The target is the UPF0734 protein DDB_G0273871/DDB_G0273177, or a domain of it: MDSCDYKSYAQALDLVNDKELIEEYKKYHKNVWKEVNEALCSIGIKKMKIFLLGTHLFMYYEARADFDPKIDFQKYTELTPKANEWDNLMRKFQQKISDIPENQLGEWWSPMDLVYDLDWFKQQQ

The starting binder is a nanobody (VHH): QLQLVESGGGLVQAGGSMRLSCAASRNVKIIEYGWHRQAPGKQRELVAKIKDGSTYYADSVKGRFTISRDNTKNTVYLQMNSLKVEDTAVYYCAAIWGLLGQVYWGQGTQVTVSS

Folding the sequences together gives this model.
Amino acid sequence: MDSCDYKSYAQALDLVNDKELIEEYKKYHKNVWKEVNEALCSIGIKKMKIFLLGTHLFMYYEARADFDPKIDFQKYTELTPKANEWDNLMRKFQQKISDIPENQLGEWWSPMDLVYDLDWFKQQQ
Amino acid sequence: QLQLVESGGGLVQAGGSMRLSCAASRNVKIIEYGWHRQAPGKQRELVAKIKDGSTYYADSVKGRFTISRDNTKNTVYLQMNSLKVEDTAVYYCAAIWGLLGQVYWGQGTQVTVSS
Repeated sequence: MDSCDYKSYAQALDLVNDKELIEEYKKYHKNVWKEVNEALCSIGIKKMKIFLLGTHLFMYYEARADFDPKIDFQKYTELTPKANEWDNLMRKFQQKISDIPENQLGEWWSPMDLVYDLDWFKQQQ
Repeated sequence: QLQLVESGGGLVQAGGSMRLSCAASRNVKIIEYGWHRQAPGKQRELVAKIKDGSTYYADSVKGRFTISRDNTKNTVYLQMNSLKVEDTAVYYCAAIWGLLGQVYWGQGTQVTVSS
């Protein structure tokens, strides 16, 4: 029986409310640069999906059990100069979620709390 | 790994001025810088932040402090004028950078304002 120990993550971000920029953002994500995709896989990302509702992005990803977003996304930027170029390009489309008060610095991809996991029931079994 | 190194802290008399600097160790485009401070027994608070040309200041420092950045040196500054004893704290540089836009922190520099 194969045991795949993953950690899962959910993070939120908004797009600038401009219809042309939103369509351009979606177009870039249909053909993400090869070097960016390879770097994400290389740091231990197993699955990554970004969903959009209106201007609201939700990113879900799964990674190896010892993954640490603060450390491993730094490694991502060291694997290829295309990582920084992609990150810089994305900034024109993105903005912080409105829930972050002006008096806080706040991360852009804001981590979300895990409030339910069916596995909590299964682990009790 | 992105490292932030603060400098310019120390002892200053009330009414005086001081300039803090913070240099990033990598030549990357920092999205946003912030200066925070933490006085003994208090929570860390945002003092100022800058994204492109847009700035924010805490009410307690408006008109006295100025944040600025030099992108060619990957450096952010905090000019502190008309200093008060209440401004005594460890000042921390922070930067937002990378794919997730995570916050990176400096080690802090002590600013002490004496009467």

The site spans a helical face of the target, including Phe73, Gln74, Asp87 and Arg91, and a loop region from Lys96 to Trp109. The binder's CDR3 reaches both, while CDR1 and CDR2 add contacts alongside. Target residues are called out as such, and all others are the binder's, numbered sequentially rather than by an antibody scheme. Every structure and outcome here is a computed prediction, with nothing measured at the bench. Each mutant is made from the parent, the best design so far, and its swaps are kept only if it does better.

The Tyr56Arg, Leu100Lys mutant is predicted to bind far more weakly than the parent. No reliable pose emerges for it. In the parent, Tyr56 rests on target Glu102 and Asn103, and Leu100 lies against target Phe73 and Trp109. A charge beside those rings is plausibly costly, though either swap could be responsible.

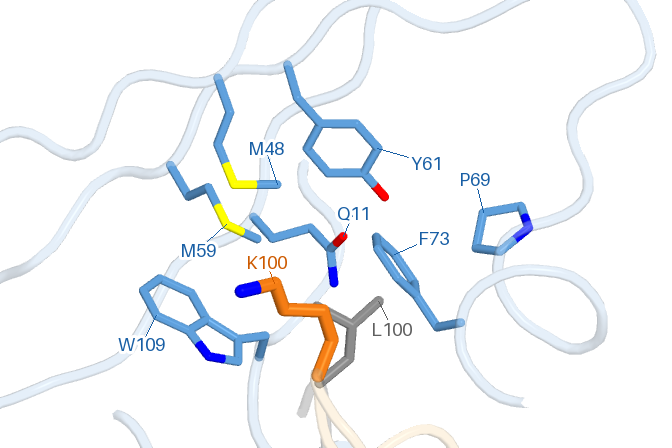
Leu100Lys, with the old side chain gray, the new one orange, and target residues including Phe73 and Trp109 blue. Dashes in these pictures mark polar contacts in a single prediction; the text follows the consensus of the predictions, so the two can differ.

For Tyr56Ala with Tyr104Ser, the computed verdict is destabilizing for binding. The tyrosines cover target Glu102 and Asn103, and target Gln74, respectively. Neither small replacement keeps a steady contact, and Gln1 also leaves target Gln74, so lost packing is the likely cost.

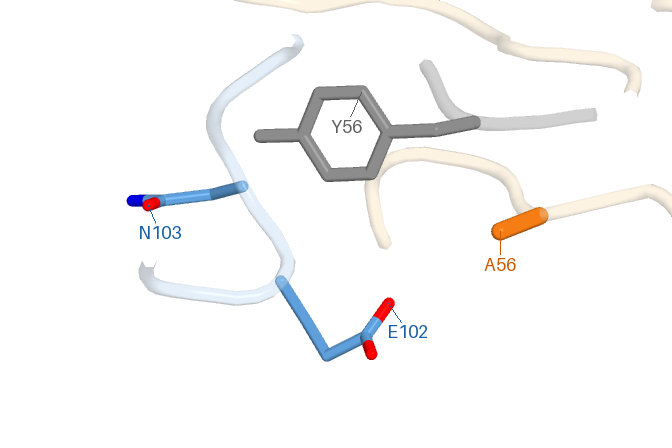
Tyr56Ala beside target Glu102 and Asn103.

Glu32Leu with Tyr56His pushes predicted binding downward. Leu32 still touches target Leu105 but cannot form the glutamate's salt bridge to target Lys96. His56 gains a hydrogen bond to the backbone of target Glu102 while losing target Asn103. The new bond apparently does not repay these losses.

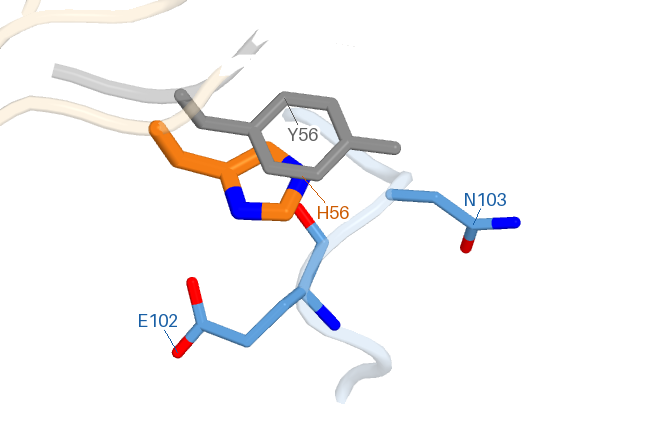
Tyr56His beside target Glu102 and Asn103.

For the Ile96Arg, Leu99Ile mutant, modelled affinity declines. Arg96 bonds to the backbone of target Leu105 and Gly106, but brings a positive charge near target Lys96. Ile99 keeps the leucine's packing partners yet loses its backbone hydrogen bond to target Asp87. Some CDR1 contacts disappear too.

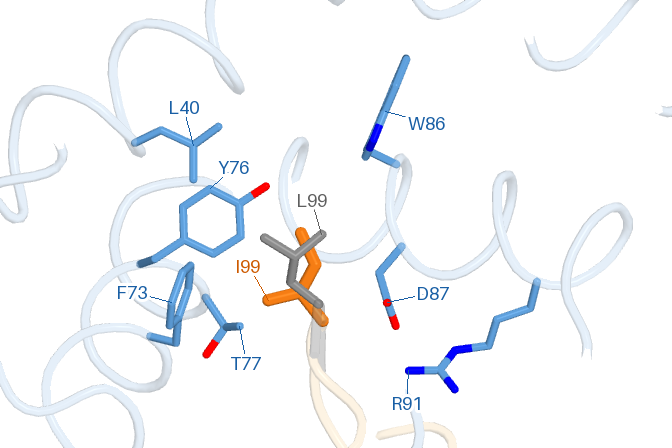
Leu99Ile among target Phe73, Tyr76 and Asp87.

For binding to the target, Tyr56Asn with Gly98Tyr is predicted to be harmful. Asn56 no longer holds the target loop. Tyr98 finds target Phe73, Gln74 and Thr77, but the glycine's backbone bond to target Arg91 goes, and Leu99 shifts off target Phe73. The added ring may displace its neighbor.

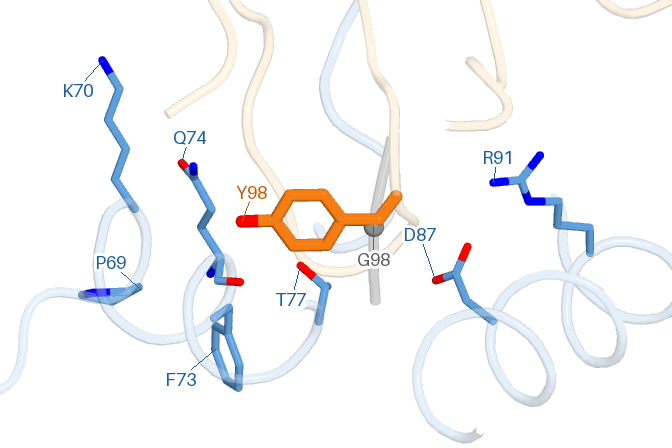
Gly98Tyr with target Phe73, Gln74, Thr77 and Arg91.

Compared with the parent, the binder carrying Gly98Arg and Gly101Trp shows a large loss of predicted affinity, and it cannot be placed with confidence. Both glycines bond through their backbones in the parent, to target Arg91 and Trp108 respectively. Bulky side chains may keep CDR3 from taking that shape.

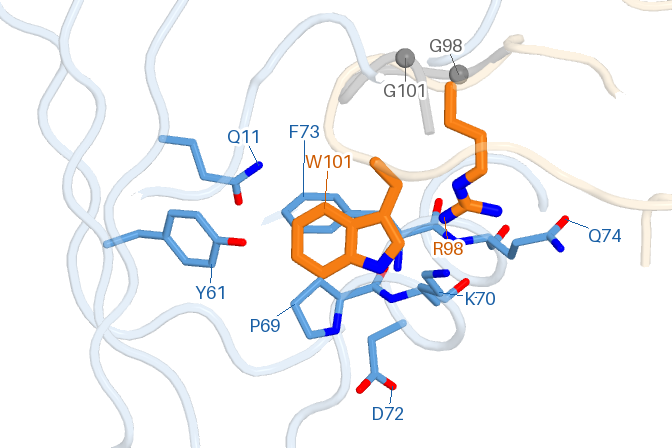
Gly98Arg and Gly101Trp laid onto the parent's pose, near target Lys70, Phe73 and Gln74.

The Arg26Tyr, Ile96Val mutant is expected to bind on par with the parent, which stays in place. Position 26 trades a hydrogen bond to target Thr77 for bonds to target Gln74 and Glu78. The shorter Val96 keeps target Leu105 but loses target Trp108. These changes may cancel, or each may matter little.

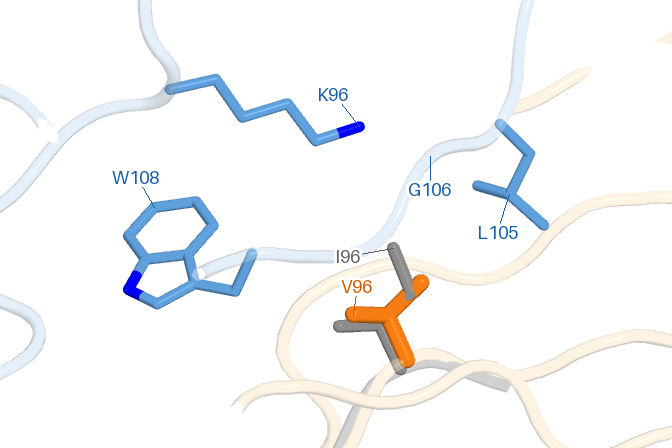
Ile96Val near target Leu105 and Trp108.

For Lys29Asn with Tyr56Trp, the computed verdict is stabilizing for binding, and this mutant becomes the parent. Both positions keep their partners: target Asn88 for Asn29, and target Glu102 and Asn103 for Trp56. Arg26 loses its bond to target Thr77. The broader indole may cover the loop better, but its share cannot be separated from that of Asn29.

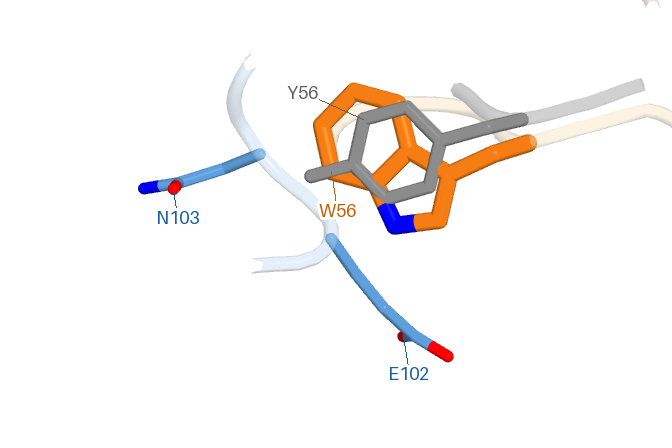
Tyr56Trp beside target Glu102 and Asn103.

Ile31Leu with Trp56Arg pushes predicted binding sharply downward. Leu31 meets target Arg91 and Trp108 as isoleucine does. Arg56 gives up target Asn103 and forms a salt bridge with target Glu102. An exposed ion pair may be a poor substitute for a broad ring, though the contacts hardly explain so large a drop.

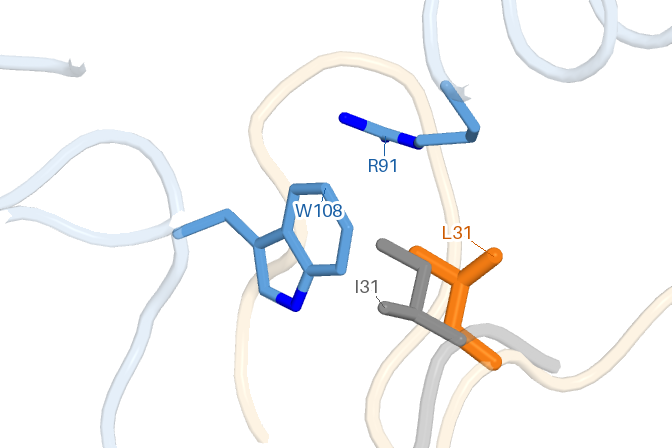
Ile31Leu with target Arg91 and Trp108.

For the Lys51Ile, Tyr104Ser mutant, expected affinity declines. Ile51 stays on target Trp108, whereas Ser104 loses the tyrosine's packing and hydrogen bond with target Gln74. This echoes the earlier Tyr104Ser mutant and suggests that the ring matters, although neither tests it alone.

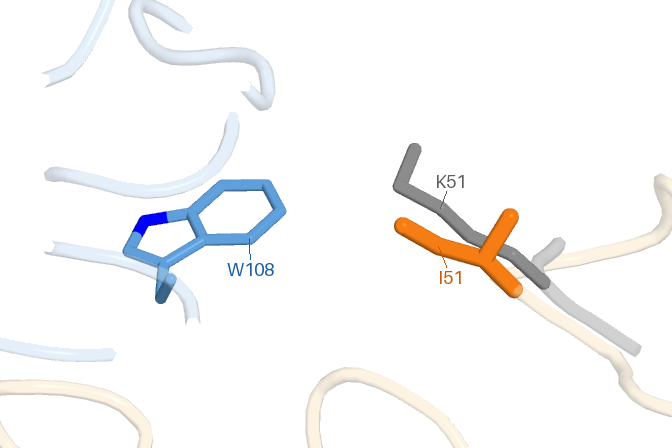
Lys51Ile beside target Trp108.

Lys49Val with Val103Met is predicted to harm binding. Met103 engages target Leu105, Gly106 and Glu107, which the valine only grazes. Val49 removes a like charge near target Lys96, but also the lysine's hydrogen bonds to the backbone of target Glu102 and Gln104. His36, Leu46 and Lys51 lose contacts as well, so Lys49 may help seat this face on the loop.

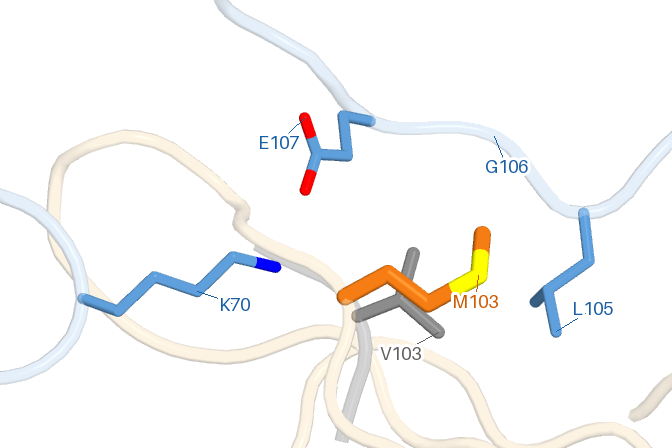
Val103Met with target Lys70, Leu105, Gly106 and Glu107.

Relative to the parent, the binder carrying Trp56Leu and Ala94Thr loses modelled affinity. Leu56 still reaches target Glu102 and Asn103, with a smaller surface, and Thr94 sits more firmly on target Leu105 than alanine does. Meanwhile Glu32 loses both target Leu105 and its salt bridge to target Lys96, which may contribute.

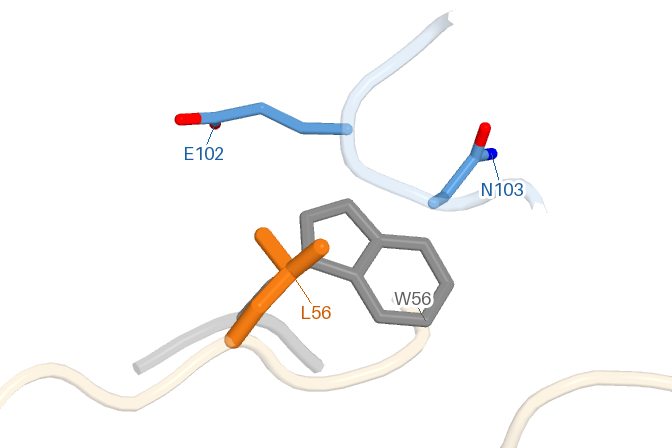
Trp56Leu beside target Glu102 and Asn103.

The Glu32Ile, Leu100Phe mutant is predicted to bind more weakly than the parent. Phe100 extends to target Met48 and Met59 and keeps the backbone pairing with target Trp109. However, Ile32 forfeits the salt bridge to target Lys96, and Leu99 stops packing against target Asp87. Any benefit from the ring seems outweighed.

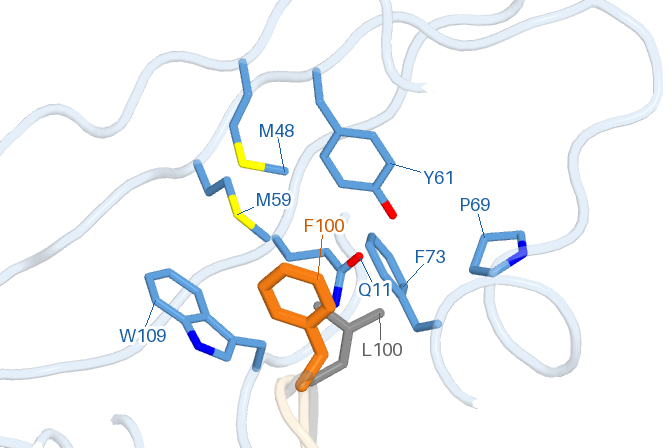
Leu100Phe among target Met48, Met59, Phe73 and Trp109.

For Trp97Tyr with Val103Ile, the computed verdict is stabilizing for binding, and both swaps pass into the parent. Tyr97 preserves the packing against target Gln74 and Thr77. Ile103 settles onto target Leu105, Gly106 and Glu107, its extra carbon perhaps filling a gap left by valine. Alongside it, Gln102 gains target Glu107 and Tyr104 bonds to the backbone of target Lys70.

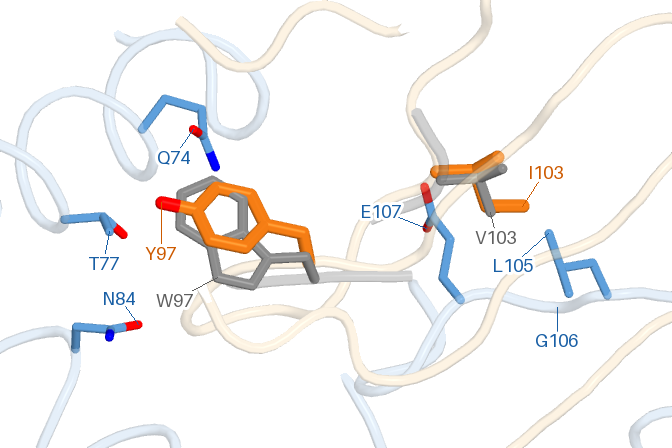
Trp97Tyr and Val103Ile with target Gln74, Thr77, Leu105 and Glu107.

Gly98Tyr with Gly101Met pushes predicted binding downward. Tyr98 adds packing against target Thr77, Asn84 and Asp87. Met101 meets target Phe73 and Gln74, but the glycine's backbone pairing with target Trp108 is gone, and Leu99 leaves target Phe73. The added contacts seem to come at the expense of CDR3's fit.

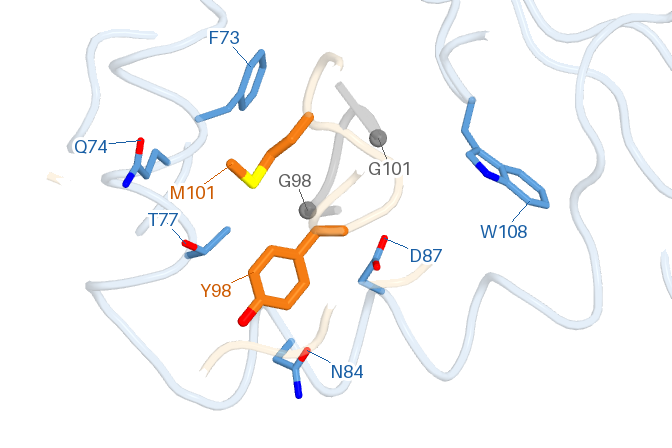
Gly98Tyr and Gly101Met with target Phe73, Asn84, Asp87 and Trp108.

For the Ile31Val, Gly98Asp mutant, modelled affinity declines. Val31 retains target Arg91 and Trp108, while Asp98 touches target Phe73 and bonds through its backbone to target Arg91. The contacts show no clear loss, though a carboxylate against an aromatic ring could be unfavorable.

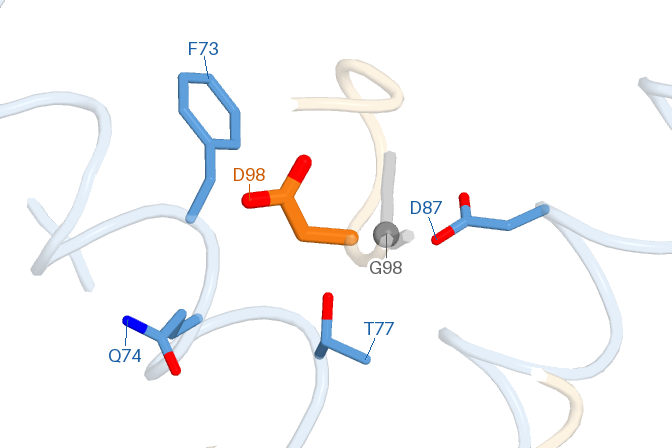
Gly98Asp near target Phe73, Thr77 and Asp87.

Ile96Leu with Leu99Phe is predicted to benefit binding, making this mutant the parent. Leu96 keeps target Leu105 and adds target Glu107. Phe99 loses the backbone bond to target Asp87, but retains the leucine's packing and reaches target Met48 and Met59, plausibly filling a hydrophobic pocket. CDR1 also gains contacts with target Asn84 and Arg91. Either swap may contribute.

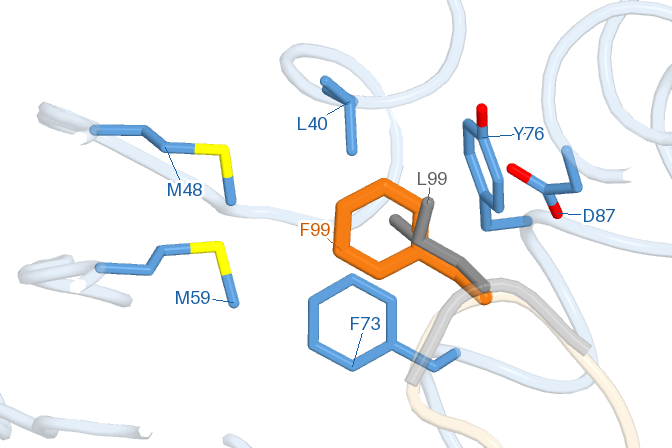
Leu99Phe among target Met48, Met59, Phe73 and Tyr76.

Compared with the parent, the binder carrying Arg26His and Ile31Trp shows a loss of expected affinity. Position 26 only brushes target Glu78 either way, and Trp31 keeps target Arg91 and Trp108. However, Val28 and Asn29 lose contacts with target Asn84, suggesting that CDR1 shifts, perhaps to accommodate the indole.

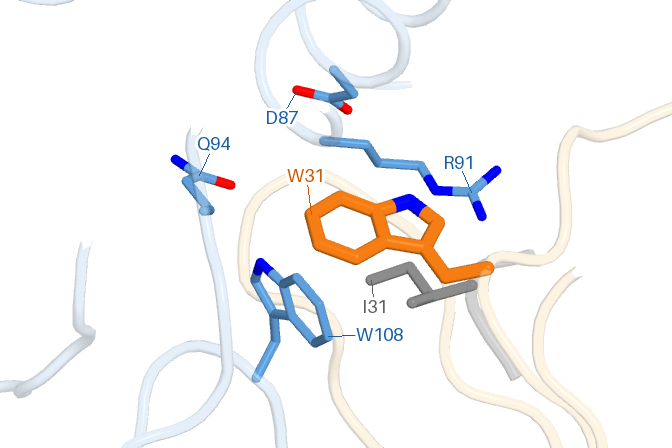
Ile31Trp with target Arg91, Gln94 and Trp108.

The Val28Thr, Leu96Tyr mutant is expected to bind far more weakly than the parent. Thr28 loosens from target Asn84. Tyr96 exchanges target Leu105 and Glu107 for target Lys96, Gly106 and Trp108. It makes hydrogen bonds of its own, but Leu2, Lys49 and Ile103 lose bonds, so the ring may wedge the surfaces apart.

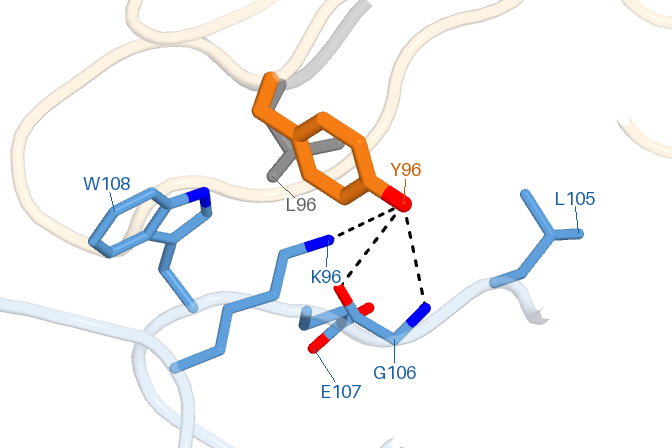
Leu96Tyr among target Lys96, Leu105, Gly106 and Trp108.

The best design carries Lys29Asn, Tyr56Trp, Ile96Leu, Trp97Tyr, Leu99Phe and Val103Ile. Its interface is confidently modelled, and it is predicted to bind far better than the start: QLQLVESGGGLVQAGGSMRLSCAASRNVNIIEYGWHRQAPGKQRELVAKIKDGSTWYADSVKGRFTISRDNTKNTVYLQMNSLKVEDTAVYYCAALYGFLGQIYWGQGTQVTVSS

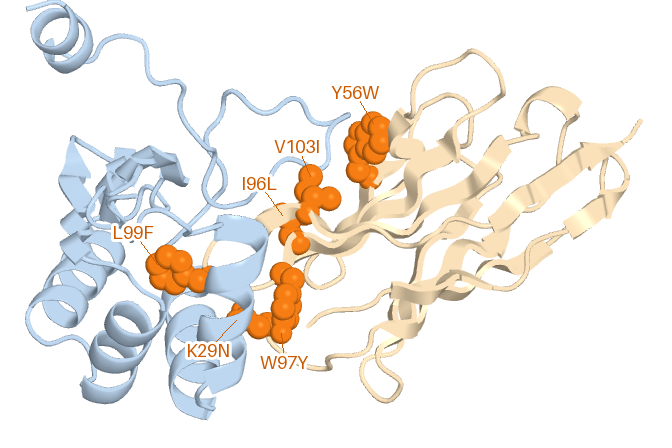
The final complex, with the target pale blue, the binder pale orange and the changed side chains as orange spheres.

The predictions favor a binder whose CDR3 combines hydrophobic packing with backbone hydrogen bonds. Phe99 reaches the pocket of target Met48, Met59, Phe73 and Tyr76, while Leu100 and Gly101 pair with the backbone of target Trp109 and Trp108. Medium aliphatic side chains at 96 and 103 suit target Leu105, and aromatic rings at 97 and 104 suit target Gln74. Outside CDR3, the favored residues are a broad ring at 56, glutamate at 32 for target Lys96, lysine at 49 for the loop backbone, and asparagine at 29 for the polar helix surface.

The predictions disfavor replacing Gly98 or Gly101, putting a positive charge at 56, 96 or 100, adding a large ring at 31 or 96, and trading the charged residues at 32 and 49 for hydrophobic ones. Because the swaps come in pairs, each of these preferences remains an inference.